# Designing a minibinder against the toxin RelE

This site on the bacterial addiction module toxin RelE presents a mixed surface. Exposed aromatic and aliphatic groups lie beside arginines and lysines, so a binder faces the problem of covering nonpolar patches while accommodating positive charge.

Target sequence: MYEAIFYDDPETGREPVREYLKGLGDRISGYIYGILLHIESNGQLPGFPLASHVEGAIWELRFHKQGIYPRILYATVVGARLILLEGFTKTTRETPDKHKKAAKNRLAEFLKRSENQKSLAKESKRHGKSKKKK

Starting 91-residue minibinder: MIIPIIFESKFKYNEKLEEIYEEVFDAFDKALDEFEDNEDITLEEFKKDAIEFAKEVKKEYGLGYEVKLEEIKGNYFIILKDKEYEEEEEQ

The two are predicted to dock like this:
């Protein structure tokens, strides 16, 4: 039902989330790929506790395996697609501003591609009763 | 064999509940890790252990889970569907 898409750098073709997952080793990355398969097959957007809102259009998937806590920042785009933007391991109490910044920059670049303009899905935006800003 | 554990919750985001889920997730991972590593276990044995551990989670944290085994394209998953959170959290 849903499709997970790895963001690819337009200059190099590198996929930062895929590279992050490779660095985790086969057991942890296989675990995460399994969960991504389940998300793709489930027919609903991932929700708590697997997913939570971070900032703006950026959401995170949360994993726990072998005592480490991988995180994948993503946004939802139209056509039942999740664009995977940034991967990191939660190791600090500090805000991960560099990771949020990387995810935002990659999302902005993705949305500027002519085939992707206006593709940000309503479901990616923050939930709740907050007033929209214009 | 890698059998991911997936929590499906009907609850809305709650920072306190999120912290409890992180502890529960680590406990499940540790408790079931030996089954992934050590033996040619059957899927029914793995599911049975997950059910027994869900009973311990209920005792420790008050979180009740229904345990299901799913298959998608030859890949197997343990799905933990919350049935109830035992109390209205007051702080």
């Amino acid at each position: 039902m849903y499709e997970a898409i790895f963001y690819d750098d337009p200059e190099t073709g590198r996929e930062p989330v895929r590279e992050y997952l490779k660095g985790l080793g086969d057991r942890i990355s296989g675990y995460i790929y399994g969960i991504l398969l389940h998300i793709e097959s489930n027919g609903q957007l991932p929700g708590f506790p697997l997913a939570s809102h971070v900032e703006g259009a950026i959401w995170e998937l949360r994993f726990h395996k072998q005592g480490i806590y991988p995180r994948i920042l993503y946004a939802t785009v139209v056509g039942a697609r999740l664009i995977l933007l940034e991967g990191f391991t939660k190791t600090t109490r500090e805000t991960p501003d560099k990771h949020k910044k990387a995810a935002k920059n990659r999302l902005a670049e993705f949305l500027k591609r002519s085939e992707n303009q206006k593709s940000l899905a309503k479901e990616s935006k923050r939930h709740g009763k907050s007033k929209k800003k214009k | 064999m890698i059998i991911p554990i997936i929590f499906e919750s009907k609850f809305k985001y709650n920072e306190k509940l999120e912290e409890i889920y992180e502890e529960v997730f680590d406990a499940f991972d540790k408790a079931l890790d030996e089954f992934e590593d050590n033996e040619d276990i059957t899927l029914e044995e793995f599911k049975k252990d997950a059910i027994e551990f869900a009973k311990e989670v209920k005792k420790e944290y008050g979180l009740g889970y229904e345990v299901k085994l799913e298959e998608i394209k030859g890949n197997y998953f343990i799905i933990l569907k919350d049935k109830e959170y035992e109390e209205e959290e007051e702080q």

Every structure and every effect on binding described here is computed, not measured.

At the start, the binder's strands lie against the target helix bearing Y31, G34, I35 and H38. Its first helix runs from target F48 and P49 past R62, H64 and K65. Each round mutates the best design so far, called the reference, and is compared with it.

## Round 1: E8M and A50M

Together, E8M and A50M are expected to enhance affinity. In the first strand, position 8 trades a glancing contact with target H38 for one with L50, while position 50, in the second helix, stays off the interface. The binder repositions: I2 and P4 leave target Y31, and S9, K10 and F11 gain hydrogen bonds to the target backbone at G47, L45 and F48. These bonds may explain the gain, though neither mutation can be credited alone. Both are carried forward.

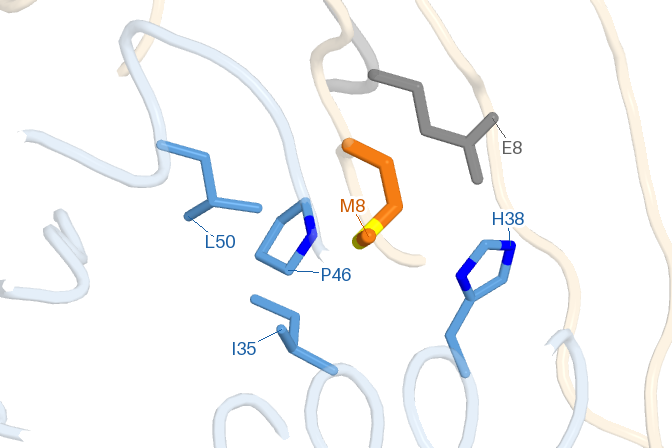
E8M near target I35, H38, P46 and L50, with the old side chain in gray (overlaid on the new pose), the new one in orange and target residues in blue. Throughout, dashed lines are the polar contacts of just the one model drawn; the text follows the consensus of the predictions, so the two can differ.

## Round 2: E18H and I72N

With E18H and I72N, predicted affinity decreases sharply. The variant cannot be placed reliably. In the reference, binder E18 forms a salt bridge with target R62, and I72 in the second strand rests against target L37, H38 and S41. Losing either the charge or the nonpolar cover could be responsible.

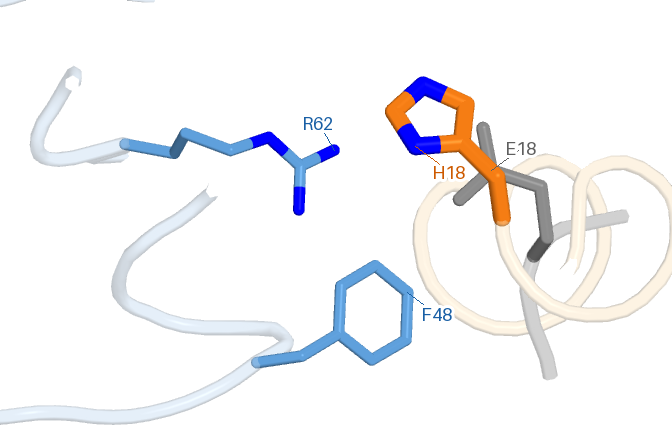
E18H beside target F48 and R62.

## Round 3: K10M and K73I

The loop mutations K10M and K73I are predicted to be strongly deleterious. Binder K10 had hydrogen-bonded to the backbone of target L45, whereas K73 only grazed target L37. No dependable complex emerges, so blaming the loss of that bond is conjecture.

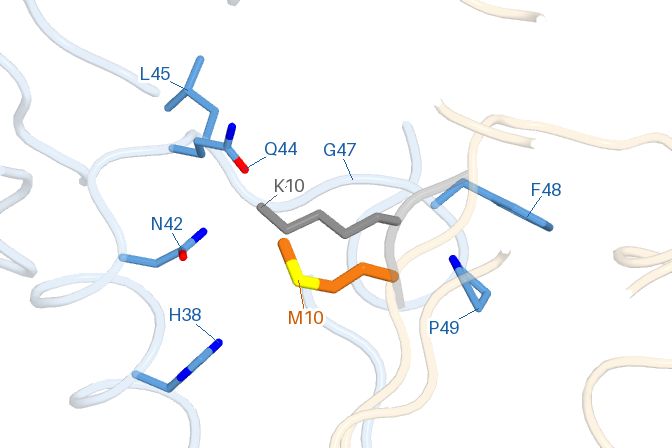
K10M among target residues including Q44, L45, G47 and F48.

## Round 4: F25M

The F25M variant is predicted to bind much more tightly and becomes the reference. Both side chains reach from the first helix to target H64. Elsewhere, binder Y21 gains a hydrogen bond to the backbone of target R62, and binder K73 settles against target L37. Flexible methionine may let the helix seat better than the rigid ring does.

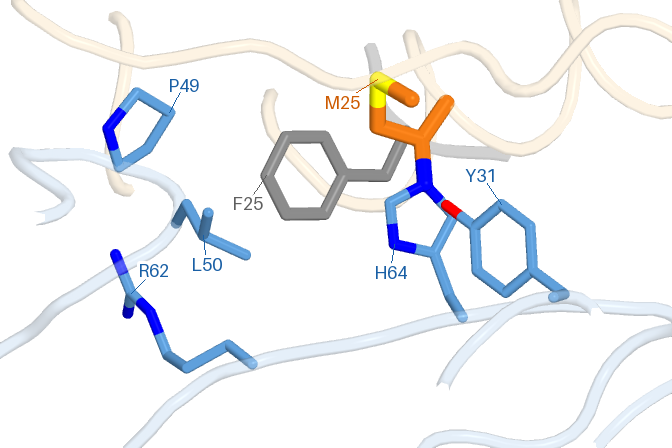
F25M with target Y31, P49, L50, R62 and H64.

## Round 5: Y13A and E18D

Predicted affinity is far lower with Y13A and E18D. Both original residues lean on target F48, and E18 also pairs with target R62. Alanine removes a ring and aspartate shortens the acid's reach; either could matter, but the variant's placement is too uncertain to tell.

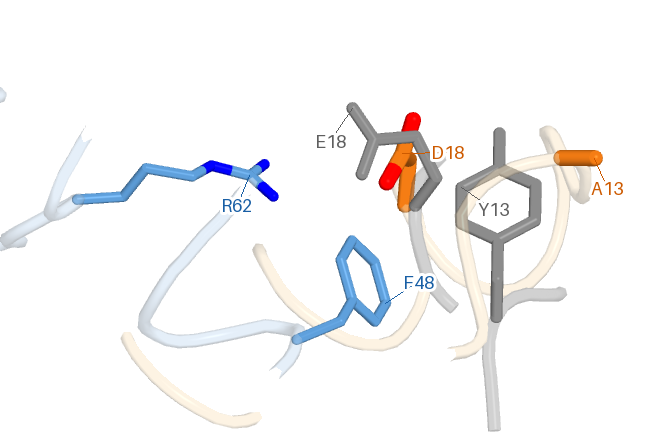
E18D and Y13A near target F48 and R62.

## Round 6: D82M

D82M is expected to reduce affinity greatly. Neither residue at this third-strand position holds a contact with RelE, yet the binder moves. Its I5 leaves target Y31, G34 and I35 as its I2 and P4 return to Y31. The effect appears indirect, and local contacts do not explain it.

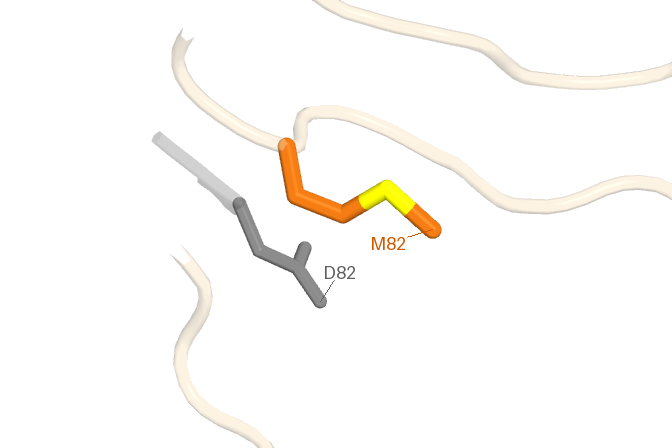
D82M, with no target residue near enough to draw.

## Round 7: Y13D and L17I

Combining Y13D with L17I lowers predicted affinity steeply. Both positions still touch target F48, and position 17 still meets target P49, so no partner is lost. A carboxylate may be a poor neighbour for the phenyl ring, or β-branched isoleucine may suit the first helix less well.

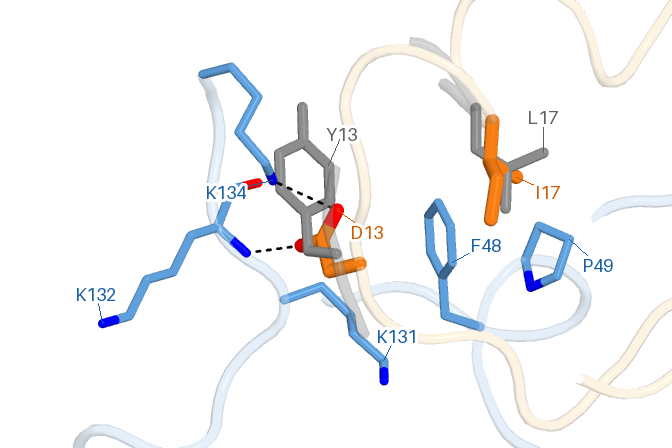
L17I and Y13D near target F48, P49 and K134, with the old binder overlaid on the new pose.

## Round 8: V24L and Y61F

Predicted affinity increases with V24L and Y61F, and both join the reference. They sit in the first and second helices, and neither position engages the target before or after. Better packing within the binder is plausible, but the interface contacts offer no explanation.

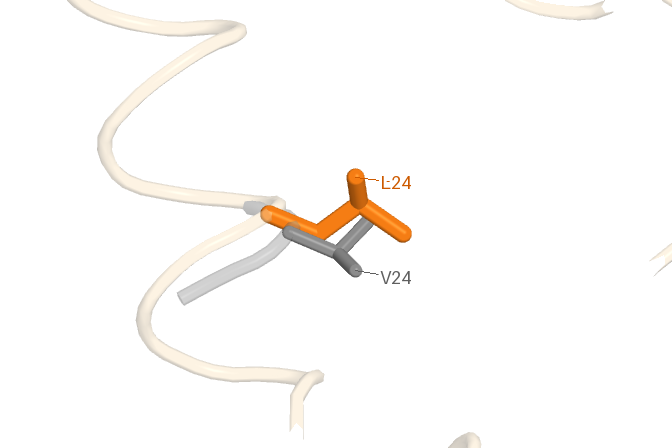
V24L, with the old binder overlaid on the new pose and no target residue in range.

## Round 9: E18D and Y21A

A binder carrying E18D and Y21A is predicted to bind far more weakly. D18 loses the salt bridge to target R62 and only brushes F48. A21 touches target F48 but gives up the tyrosine's contacts with P49 and R62, including the hydrogen bond. The binder also shifts, releasing I5 from the target helix. Both mutations loosen the hold on R62, which probably contributes.

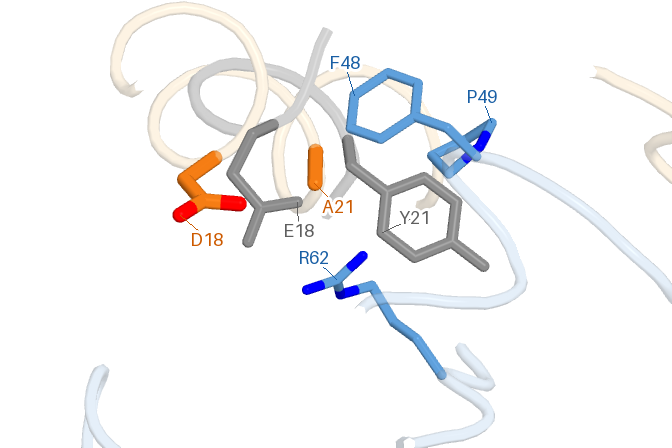
Y21A and E18D with target F48, P49 and R62, the old binder overlaid on the new pose.

## Round 10: D82M and E87P

D82M paired with E87P is predicted to be highly deleterious. Binder E87, near the C terminus, had only skimmed target Q44, and the variant has no trustworthy binding geometry. Because D82M was already costly alone, the proline need not be the cause.

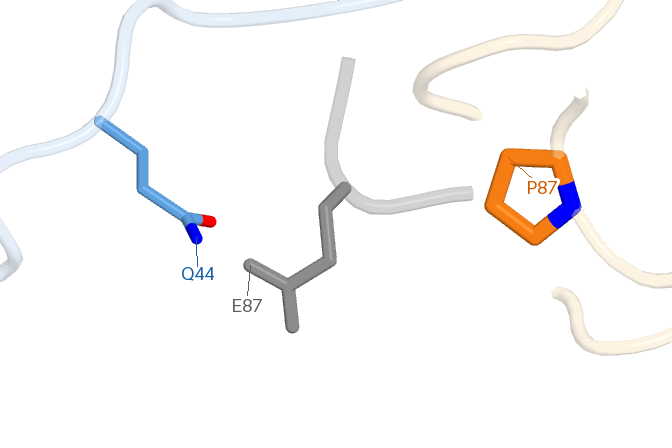
E87P near target Q44, with the variant overlaid on the earlier pose.

## Round 11: Y13A

On its own, Y13A causes a large decrease in predicted affinity. The loop tyrosine lies against target F48, which alanine can scarcely reach. This isolates position 13 and suggests that F48 needs a broad nonpolar surface over it.

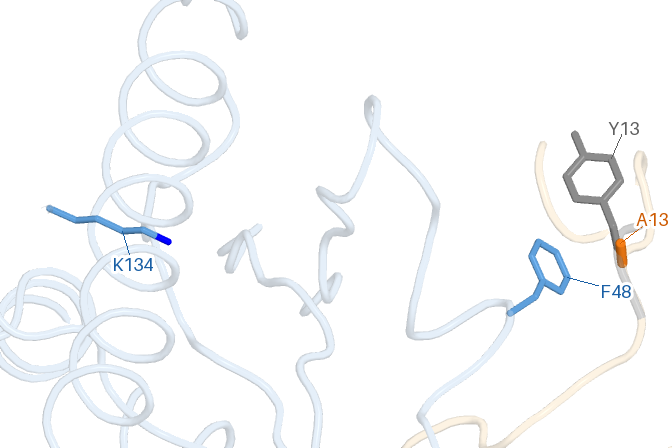
Y13A beside target F48 and K134.

## Round 12: D82M

Applied alone to the current reference, D82M again gives much lower predicted affinity. The position remains outside the interface, but the binder slips, separating its I5 from target Y31 and G34, and its F7 from target I35. The aspartate may help maintain the binder's own strand arrangement.

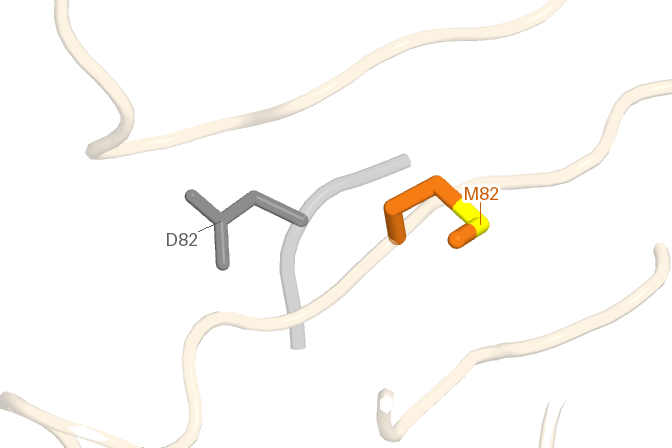
D82M, too far from the target for any of its residues to appear.

## Round 13: D26Y and D29V

D26Y and D29V, both in the first helix, are expected to reduce affinity severely. Y26 replaces a hydrogen bond to target Y69 with faint contacts. V29 meets target H64 and K65 but cannot reproduce the salt bridge to K65 or the hydrogen bond to the Q66 backbone. The binder slides, putting I6 where I5 was. Added nonpolar surface seems a poor substitute for these polar interactions.

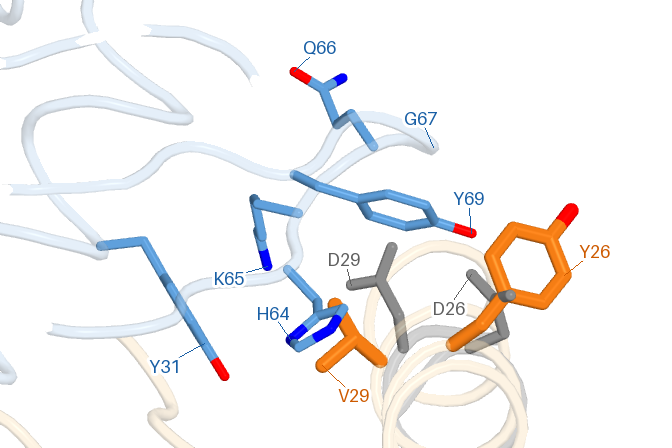
D29V and D26Y with target Y31, H64, K65, Q66, G67 and Y69.

## Round 14: K12L and M25I

Predicted affinity falls substantially with K12L and M25I. Binder K12 had marginal contact with target F48, while M25 sat against target H64. Isoleucine may lack methionine's reach and flexibility, but the complex is poorly defined and K12L could also be responsible.

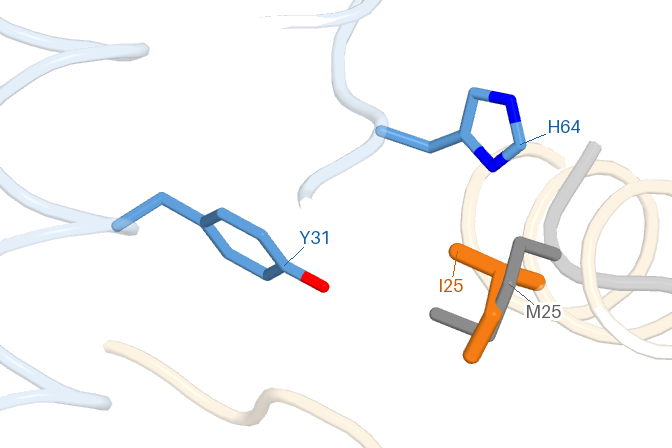
M25I near target Y31 and H64.

## Round 15: P4A

The P4A variant is predicted to bind much more weakly. Proline makes no lasting contact in the reference, whereas alanine reaches target Y31 and I35. Binder I6 and F7 also gain contacts, but I5 loses target Y31, G34 and I35. Proline's rigidity may keep the adjoining strand aligned, which the new contacts apparently cannot make up for.

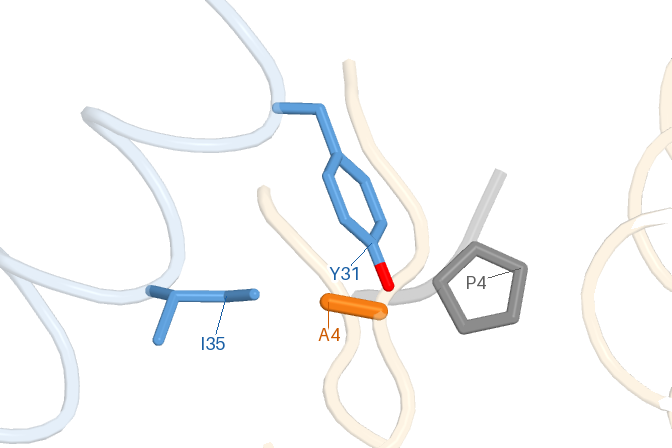
P4A with target Y31 and I35, the old binder overlaid on the new pose.

## Round 16: Y13F and L17M

Y13F with L17M is predicted to be roughly neutral, so the reference stands. F13 still covers target F48, and M17 keeps leucine's contacts with target F48 and P49. Unless the two effects cancel, the ring at position 13 seems to matter more than its hydroxyl.

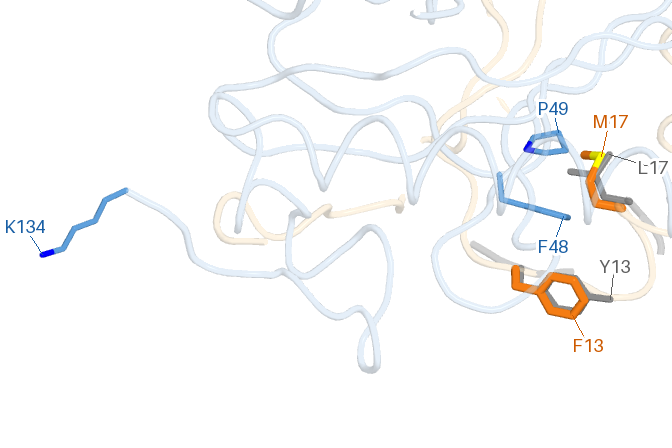
L17M and Y13F beside target F48, P49 and K134.

## Round 17: D26Q and L32P

With D26Q and L32P, predicted affinity is far lower. Q26 rests on target H64 instead of hydrogen-bonding to Y69, and P32 loses leucine's slight contact with target K65. New contacts from binder E22 to target Y69 and binder D29 to target H64 do not compensate. Proline may also distort the first helix, so the cause is unresolved.

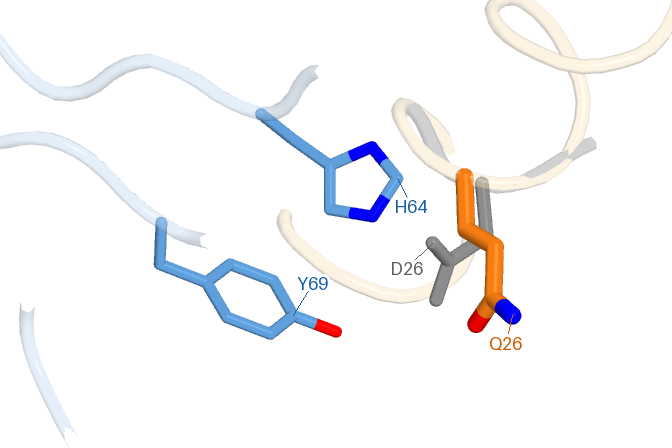
D26Q near target H64 and Y69.

## The final design

The best design comes from round 8 and carries E8M, V24L, F25M, A50M and Y61F. Its predicted affinity is far higher than that of the starting binder, and its interface is modelled with confidence.

Final sequence: MIIPIIFMSKFKYNEKLEEIYEELMDAFDKALDEFEDNEDITLEEFKKDMIEFAKEVKKEFGLGYEVKLEEIKGNYFIILKDKEYEEEEEQ

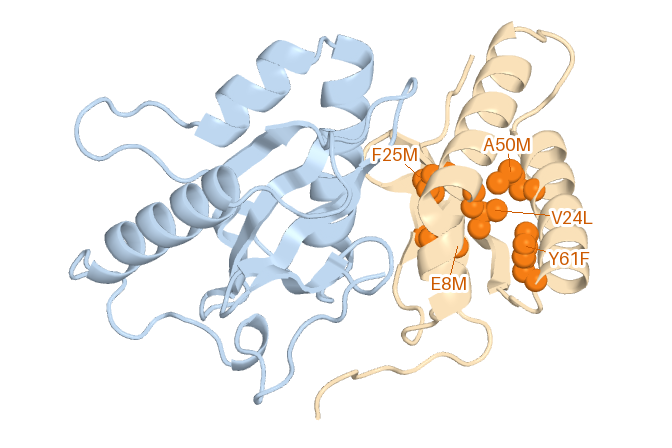
The final complex, with the target in pale blue, the binder in pale orange and side chains changed from the start as orange spheres.

## What RelE wants from a binder

The predictions favor nonpolar cover over target F48 and P49, supplied by binder F11, Y13, L17 and Y21. Position 13 appears to need a large, preferably aromatic side chain. Alongside, binder M8, K10 and F11 pair backbone to backbone with target L50 and F48. On the target helix from Y31 to S41, the favored design places hydrophobic I5, F7, I72, F77 and I79. Against target H64, methionine at binder position 25 is strongly preferred to phenylalanine.

Around the basic patch, the predictions favor keeping the first helix acidic. Binder E18 pairs with target R62, E22 with R71 and K90, D29 with K65, and E36 with R27, while binder D26 hydrogen-bonds to target Y69. Of these acids, E18, D26 and D29 are tested only in double mutants, and the others are untested.

The predictions argue against trimming the binder's aromatic side chains, shortening or neutralizing the tested acids, and assuming that residues off the interface are free to change. Binder P4 and D82 have no stable partner on RelE, yet P4A and D82M each carry a large predicted cost.